The target is a bacterial protein containing a DUF2384 domain, and the sequence used here may be just one domain of it. The binder is a nanobody, a single antibody domain with three recognition loops, CDR1 to CDR3.

Target sequence: MDFNPHIMRDIFDKAAALHNGDKDKASEWMTSPNADFNGYAPLNICKPYEGAVKVDQYLTHKLAQKNNR

Starting nanobody: EVQLLESGGGLVQPGGSLRLSCAASGRTDSIYLMGWFRQAPGKGREFVATILTFVDEAYYGDSVKGRFTISRDNSKNTAYLQMNSLRAEDTAVYYCAAATTVRGKVSRPSGYNYWGQGTQVTVSS

Backbone model:
Amino acid sequence: MDFNPHIMRDIFDKAAALHNGDKDKASEWMTSPNADFNGYAPLNICKPYEGAVKVDQYLTHKLAQKNNR
Amino acid sequence: EVQLLESGGGLVQPGGSLRLSCAASGRTDSIYLMGWFRQAPGKGREFVATILTFVDEAYYGDSVKGRFTISRDNSKNTAYLQMNSLRAEDTAVYYCAAATTVRGKVSRPSGYNYWGQGTQVTVSS
């Protein structure tokens, strides 16, 4: 059960961007139960590659919303 | 199952250095956090440092930032804690800890489900 290193770096960087560059908040977000992921931590969703793609897409959408106001 | 084996503890003078090692064995592919906590007599466990294995991001407790460095050797499933500029208040038993499930903040002991037996670090003149 190996994380794909390139998509995981992208995911973590996006999580940090969503939290204004705060790495501690990004880590907390990745490891905390999240209602948008049925109560799972986003990191747990990322274990299979297909899950990592879903988390990446979620973050891309959230960042677009943040930028569009 | 995951087993953790610490080494490198000992007696050192103030201002000195030590390097702790933690070797993980067993089902190590599922380790997502690997790090260190410490406990001085009569005190609770204090977060020292940890690494998120999926991205190699390091996190440090405020009392050790700038003095301690955590690193990992992926091929050996080993984490290292380089402790520089040691002070008397660093005296403690140091525990390696690993998480195979992720919950909560990386600094909370309750998020770690495997623990080593501990290695004593004593900083004394």
């Amino acid at each position: 059960m190996d994380f794909n290193p390139h998509i995981m770096r992208d995911i973590f960087d996006k999580a940090a961007a969503l939290h204004n560059g705060d790495k501690d908040k990004a880590s907390e977000w990745m490891t905390s139960p999240n209602a948008d992921f049925n109560g799972y931590a986003p990191l747990n969703i990322c274990k299979p590659y297909e899950g990592a793609v879903k988390v990446d897409q979620y973050l891309t959408h959230k960042l677009a919303q943040k930028n569009n106001r | 199952e995951v087993q953790l084996l610490e080494s490198g503890g000992g007696l050192v003078q103030p201002g000195g250095s030590l390097r702790l090692s933690c070797a993980a064995s067993g089902r190590t592919d599922s380790i997502y956090l690997m790090g260190w906590f410490r406990q001085a007599p009569g005190k609770g466990r204090e977060f020292v440092a940890t690494i998120l294995t999926f991205v190699d991001e390091a996190y440090y407790g405020d009392s050790v930032k700038g003095r301690f460095t955590i690193s990992r050797d992926n091929s050996k499933n080993t984490a290292y804690l380089q402790m520089n500029s040691l002070r008397a208040e660093d005296t403690a038993v140091y525990y390696c800890a690993a998480a195979t499930t992720v919950r909560g903040k990386v600094s909370r002991p309750s998020g770690y489900n495997y623990w080593g037996q501990g290695t004593q670090v004593t900083v004394s003149s």

The site is mostly helical. The target's Phe3, Met8, Phe12, Met30 and Leu43 form a hydrophobic patch, accompanied by positive Arg9 and Lys23, negative Asp24 and Glu28, and polar Ser27 and Thr31. Residues are numbered sequentially along each chain, not by an antibody scheme.

All structures and outcomes described here come from computation, not from measurement. Each step makes one or two mutations in the nanobody and compares the result with the parent sequence, the best design up to that point.

## Step 1: Position 32

The first mutation is tyrosine 32 to glutamate, in CDR1, where the ring packs against the target's Leu43. The variant scores below the parent sequence. It yields no reliable model of the complex, but a short, negative side chain is probably a poor partner for leucine.

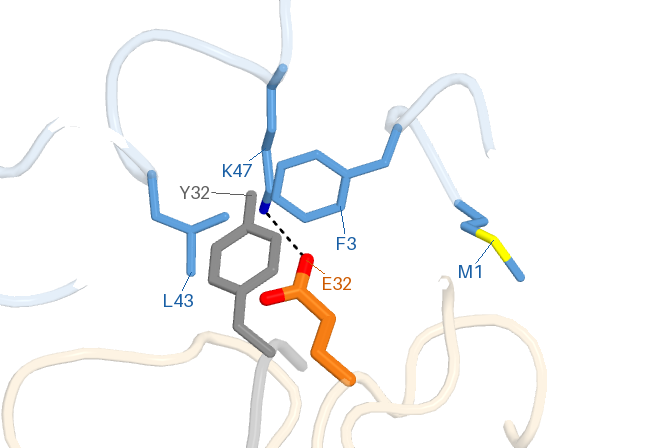
Tyrosine 32 to glutamate, with the old side chain in gray, the new one in orange and the target's Met1, Phe3, Leu43 and Lys47 in blue. In every panel, a dashed line is a polar contact in that particular model; some don't hold up in repeat predictions, and the text doesn't count them.

## Step 2: Position 54

Next comes phenylalanine 54 to aspartate. This CDR2 ring sits among the target's Phe3, Met8, Phe12, Met30 and Leu43. Predicted affinity decreases sharply, and the nanobody cannot be placed with confidence. The likely cost is twofold: aromatic packing disappears, and a charge enters an oily pocket.

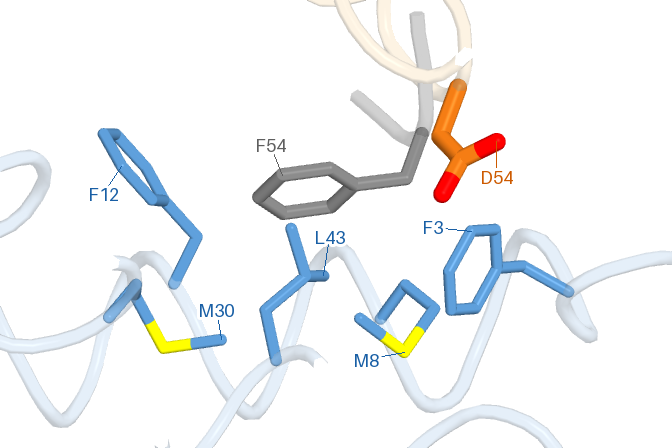
Phenylalanine 54 to aspartate, overlaid on the parent pose, with the target's Phe3, Met8, Phe12, Met30 and Leu43.

## Step 3: Positions 57 and 105

This step combines glutamate 57 to glutamine with lysine 105 to arginine. In CDR2, Glu57 forms salt bridges with the target's Arg9 and Lys23 and rests on Phe12. In CDR3, Lys105 lies against the target's Glu28.

The pair is computed to be unfavorable, with no dependable pose. Neutral glutamine cannot form salt bridges, a plausible explanation, though the arginine may share responsibility.

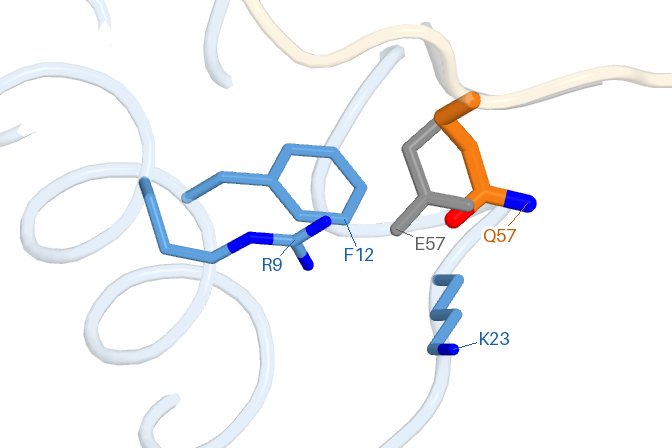
Glutamate 57 to glutamine, with the target's Arg9, Phe12 and Lys23.

## Step 4: Position 59

The mutation is tyrosine 59 to histidine, at a CDR2 position touching the target's Lys23, Asp24 and Ser27. Predicted affinity is essentially unchanged, and the parent sequence stays.

Histidine keeps that packing and hydrogen-bonds to Asp24 and Ser27, while the nanobody's Lys65 gains a salt bridge to Asp24. Exposed polar groups already bond with water, which may be why the additions bring no net gain.

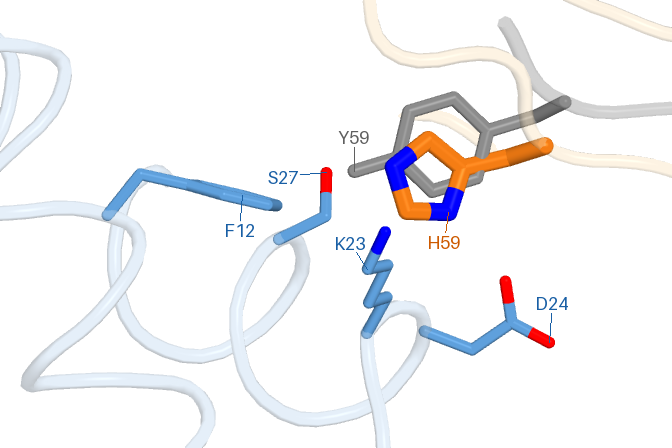
Tyrosine 59 to histidine, with the target's Phe12, Lys23, Asp24 and Ser27.

## Step 5: Positions 32 and 103

Here tyrosine 32 to lysine accompanies arginine 103 to threonine. Tyr32 packs on the target's Leu43, while Arg103, in CDR3, only grazes the target's Thr31. The variant scores above the parent sequence and replaces it.

Lys32 still meets Leu43, presumably through its long hydrocarbon stem. Thr103 brushes the target's Glu28, and the backbone of the nanobody's Val106 gains a hydrogen bond to the target's Asp24. Neither mutation can be credited alone.

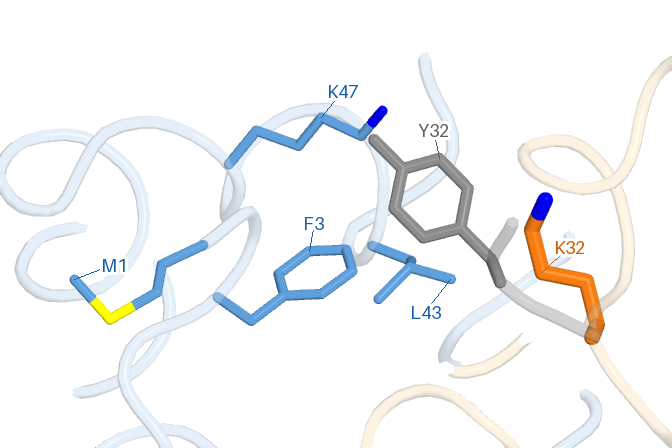
Tyrosine 32 to lysine, with the target's Met1, Phe3, Leu43 and Lys47.

## Step 6: Position 59

Now the mutation is tyrosine 59 to glutamine. In the new parent sequence, Tyr59 packs on the target's Lys23 and hydrogen-bonds to its backbone. The variant scores about level and is not adopted.

The pose shifts, and glutamine touches the target's Asp24 and Ser27, bonding to the Asp24 backbone. The nanobody's Lys32 gains contact with the target's Phe3, while its Leu52 leaves the target's Phe12. Such exchanges seem to cancel.

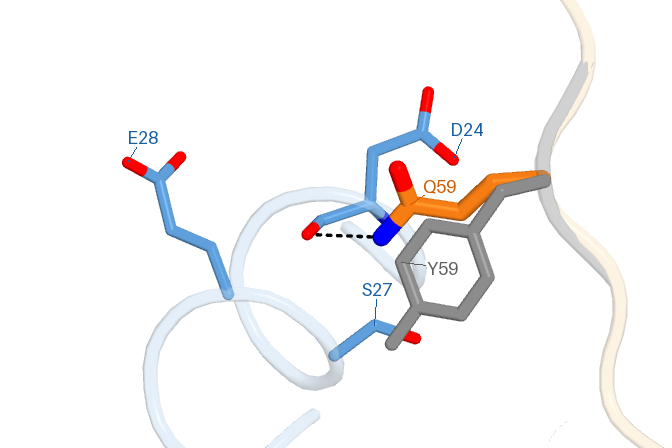
Tyrosine 59 to glutamine, with the old binder overlaid on the new pose beside the target's Asp24, Ser27 and Glu28.

## Step 7: Position 54

This step changes phenylalanine 54 to serine, replacing a ring that now contacts the target's Phe3, Met30 and Leu43. The change is computed to be strongly unfavorable and leaves the pose uncertain. Serine is uncharged, so losing the large hydrophobic side chain appears damaging even without aspartate's charge.

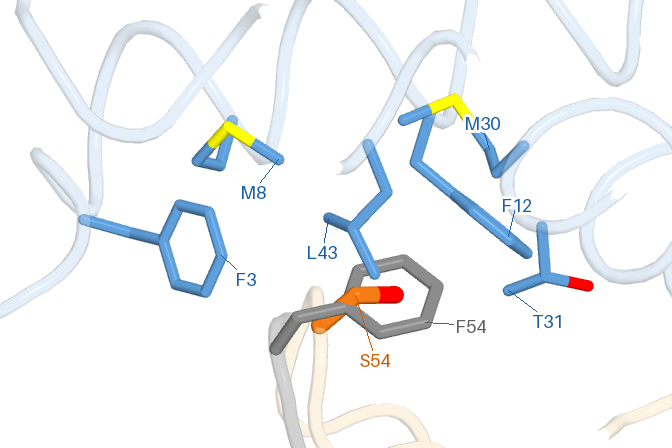
Phenylalanine 54 to serine, overlaid on the parent pose, with the target's Phe3, Met8, Phe12, Met30, Thr31 and Leu43.

## Step 8: Positions 102 and 103

Two CDR3 neighbors change: valine 102 to serine and threonine 103 to leucine. Val102 packs on the target's Ser27 and Thr31, with a backbone hydrogen bond to Thr31. Thr103 hardly reaches the target's Glu28.

Predicted affinity falls steeply, and no convincing complex emerges. Serine may give up useful packing, or leucine may crowd the loop; the pair cannot distinguish these.

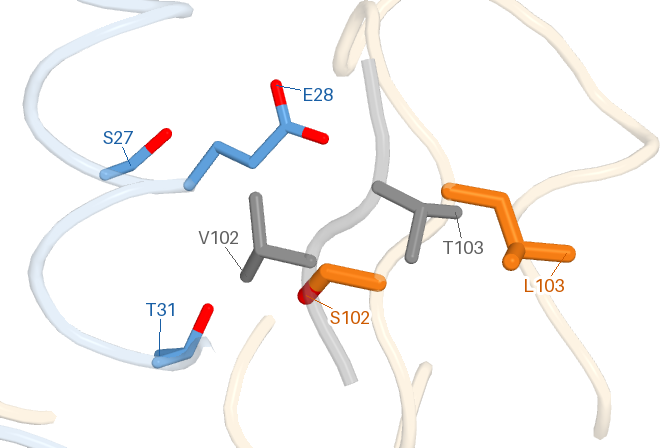
Valine 102 to serine and threonine 103 to leucine, overlaid on the parent pose, with the target's Ser27, Glu28 and Thr31.

## Step 9: Position 59

The mutation is tyrosine 59 to aspartate, at the residue lying against the target's Lys23. The variant scores far below the parent sequence and has no trustworthy pose. Since histidine and glutamine are tolerated, losing the ring is an unlikely explanation. Repulsion from the target's nearby Asp24 fits better.

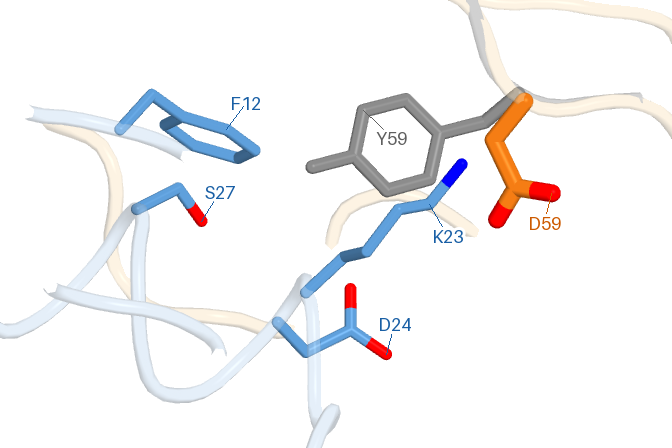
Tyrosine 59 to aspartate, overlaid on the parent pose, with the target's Phe12, Lys23, Asp24 and Ser27.

## Step 10: Positions 103 and 105

This step pairs threonine 103 to arginine with lysine 105 to arginine. Thr103 is at the fringe of the target's Glu28, and Lys105 now forms a salt bridge with the target's Asp24. Predicted affinity decreases.

Arg103 skims the target's Thr31, and Arg105 moves the salt bridge to Glu28. The pose shifts, separating the nanobody's Lys32, Leu52 and Phe54 from the target's Leu43, Ser27 and Met30, respectively. That lost packing may explain the decline.

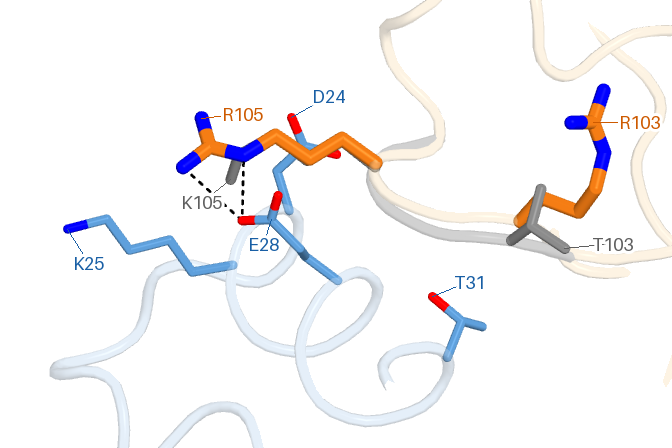
Threonine 103 to arginine and lysine 105 to arginine, with the old binder overlaid on the new pose beside the target's Asp24, Lys25, Glu28 and Thr31.

## Step 11: Positions 57 and 105

Here glutamate 57 to aspartate joins lysine 105 to arginine. Glu57 bridges the target's Arg9 and Lys23, and Lys105 pairs with the target's Asp24. Although both charges are preserved, the combination is computed to be highly unfavorable, without a credible pose. Aspartate may be too short to reach both partners, but the arginine again prevents a clean attribution.

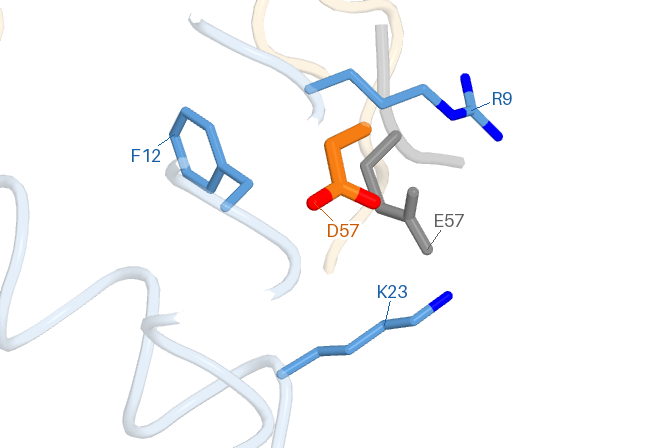
Glutamate 57 to aspartate, with the target's Arg9, Phe12 and Lys23.

## Step 12: Positions 54 and 55

The mutations are phenylalanine 54 to tyrosine and valine 55 to methionine. Phe54 occupies the hydrophobic patch. Val55 packs on the target's Arg9 and Phe12, and its backbone bonds to Arg9.

The variant scores far below the parent sequence, with its placement unresolved. Both replacements are larger and tyrosine adds a polar hydroxyl, so either could disturb a close fit.

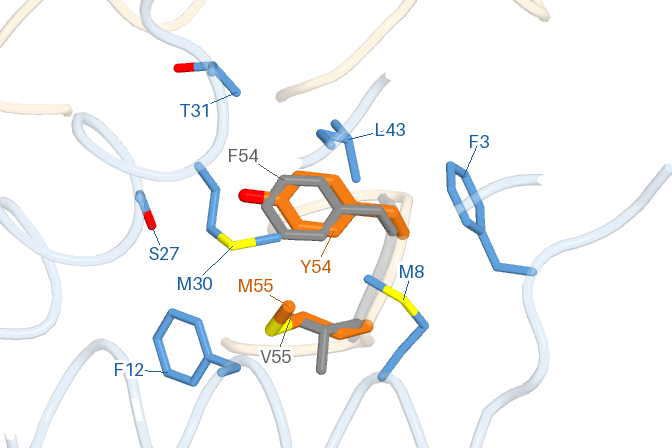
Phenylalanine 54 to tyrosine and valine 55 to methionine, with the target's Phe3, Met8, Phe12, Ser27, Met30, Thr31 and Leu43.

## Step 13: Position 104

Next is glycine 104 to tyrosine, at a CDR3 position in slight contact with the target's Asp24 and Glu28. Predicted affinity drops greatly, and the model settles on no reliable pose. The sparse contacts do not explain this. Glycine may permit a backbone turn or close approach that a bulky ring prevents.

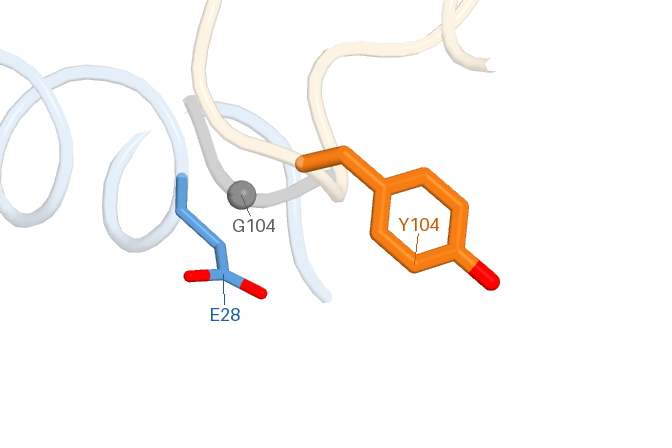
Glycine 104 to tyrosine, overlaid on the parent pose, with the target's Glu28.

## Step 14: Position 57

The mutation glutamate 57 to tryptophan replaces the residue that pairs with the target's Arg9 and Lys23 and lies on Phe12. It is computed to be unfavorable.

Tryptophan still packs on Phe12 and Lys23 and hydrogen-bonds to the target's Asp13, but the salt bridges vanish. In a shifted pose, the nanobody's Val55 gains packing while its Lys32, Leu52 and Phe54 lose some. The new contacts apparently do not repay the losses.

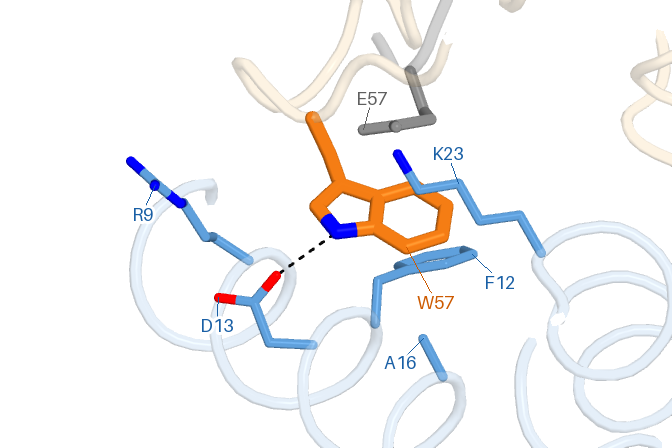
Glutamate 57 to tryptophan, with the target's Arg9, Phe12, Asp13, Ala16 and Lys23.

## Step 15: Position 57

This step makes glutamate 57 to lysine, reversing the charge that faces the target's Arg9 and Lys23. The variant scores far below the parent sequence and cannot be positioned reliably. Attraction presumably becomes repulsion, consistent with a larger penalty than for neutral tryptophan.

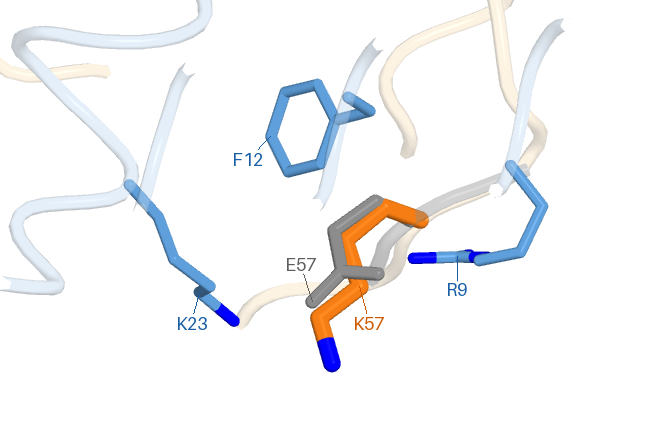
Glutamate 57 to lysine, overlaid on the parent pose, with the target's Arg9, Phe12 and Lys23.

## Step 16: Position 106

The mutation is valine 106 to arginine, in CDR3. Val106 contacts the target's Asp24 through a backbone hydrogen bond. Predicted affinity increases greatly, and the variant becomes the parent sequence.

Arginine forms a salt bridge with Asp24, the likeliest source of the gain, since valine offers that acid no charged partner. The nanobody's Lys32 and Phe54 also gain packing on the target's Thr31 and Met8, respectively, although some other CDR2 contacts are lost.

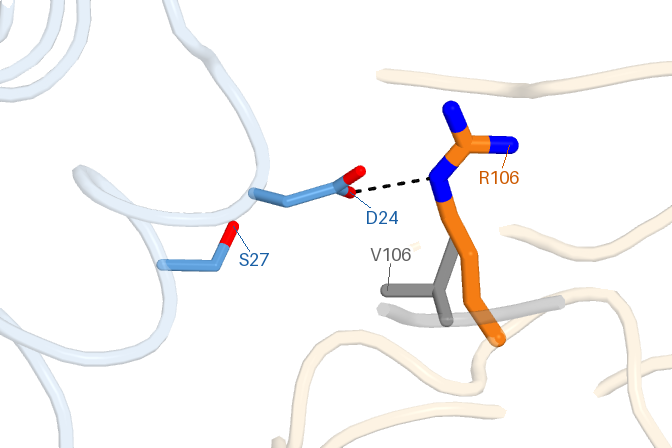
Valine 106 to arginine, with the target's Asp24 and Ser27.

## Step 17: Position 55

Now comes valine 55 to leucine, where the side chain rests against the target's Arg9 and Phe12. The change is computed to be very unfavorable, and no well-defined complex results. Leucine is also hydrophobic, so shape is the probable issue. Like the methionine in step 12, it is longer than valine and lacks its branch next to the backbone.

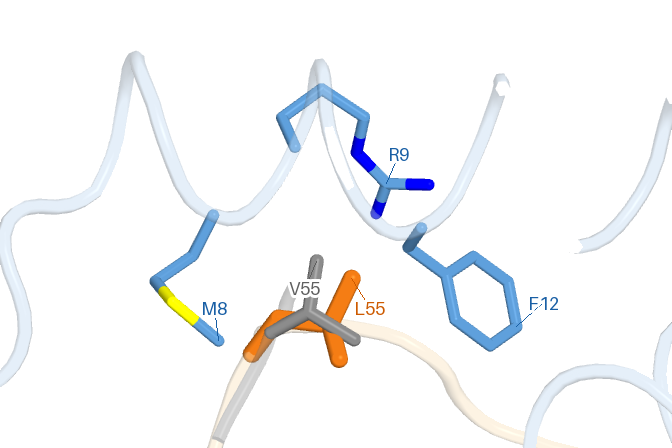
Valine 55 to leucine, with the target's Met8, Arg9 and Phe12.

## Step 18: Position 59

The mutation is tyrosine 59 to leucine. In the current parent sequence, Tyr59 only brushes the target's Phe12 and Lys23. The variant scores above the parent sequence and is kept.

Leucine itself makes just slight contact with the target's Asp24. Elsewhere, the nanobody's Leu52 regains packing on the target's Ser27, and its Val102 packs on the target's Glu28 and forms a backbone bond to Thr31. The benefit may be indirect, with leucine letting neighboring residues settle closer.

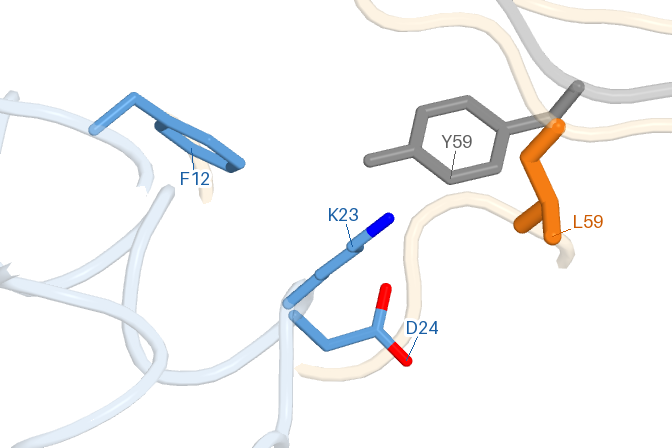
Tyrosine 59 to leucine, with the target's Phe12, Lys23 and Asp24.

## The resulting design

The best design carries tyrosine 32 to lysine, tyrosine 59 to leucine, arginine 103 to threonine and valine 106 to arginine. It scores far above the starting nanobody, and its interface is predicted with confidence.

Final nanobody: EVQLLESGGGLVQPGGSLRLSCAASGRTDSIKLMGWFRQAPGKGREFVATILTFVDEALYGDSVKGRFTISRDNSKNTAYLQMNSLRAEDTAVYYCAAATTVTGKRSRPSGYNYWGQGTQVTVSS

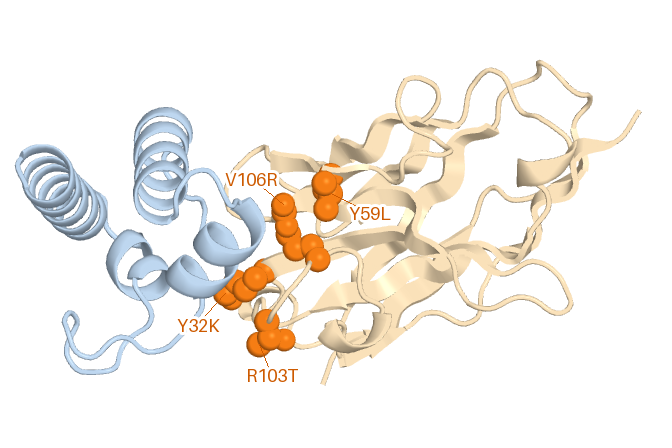
The final complex, with the target in pale blue, the nanobody in pale orange and the side chains that differ from the start as orange spheres.

## What this target wants

The predictions favor a closely fitted hydrophobic center in CDR2. The nanobody's Phe54 fills the patch around the target's Phe3, Met8, Met30 and Leu43, while its Leu52 and compact Val55 cover the target's Phe12. Small polar residues at 54 and longer ones at 55 are best avoided.

Around that center, they favor complementary charges: glutamate at 57 facing the target's Arg9 and Lys23, and arginine at 106 facing its Asp24. Every replacement tried at 57 scores lower. The nanobody's Thr101, Val102 and Gly104 add hydrogen bonds along the target's Glu28 and Thr31, and this stretch appears to need glycine rather than a bulky ring at 104.

At the edges, the models prefer an uncharged residue at 59, with leucine doing best, and lysine at 32 together with threonine at 103. They disfavor glutamate at 32, aspartate at 59 and every variant with arginine at 105, although that mutation is never tested alone.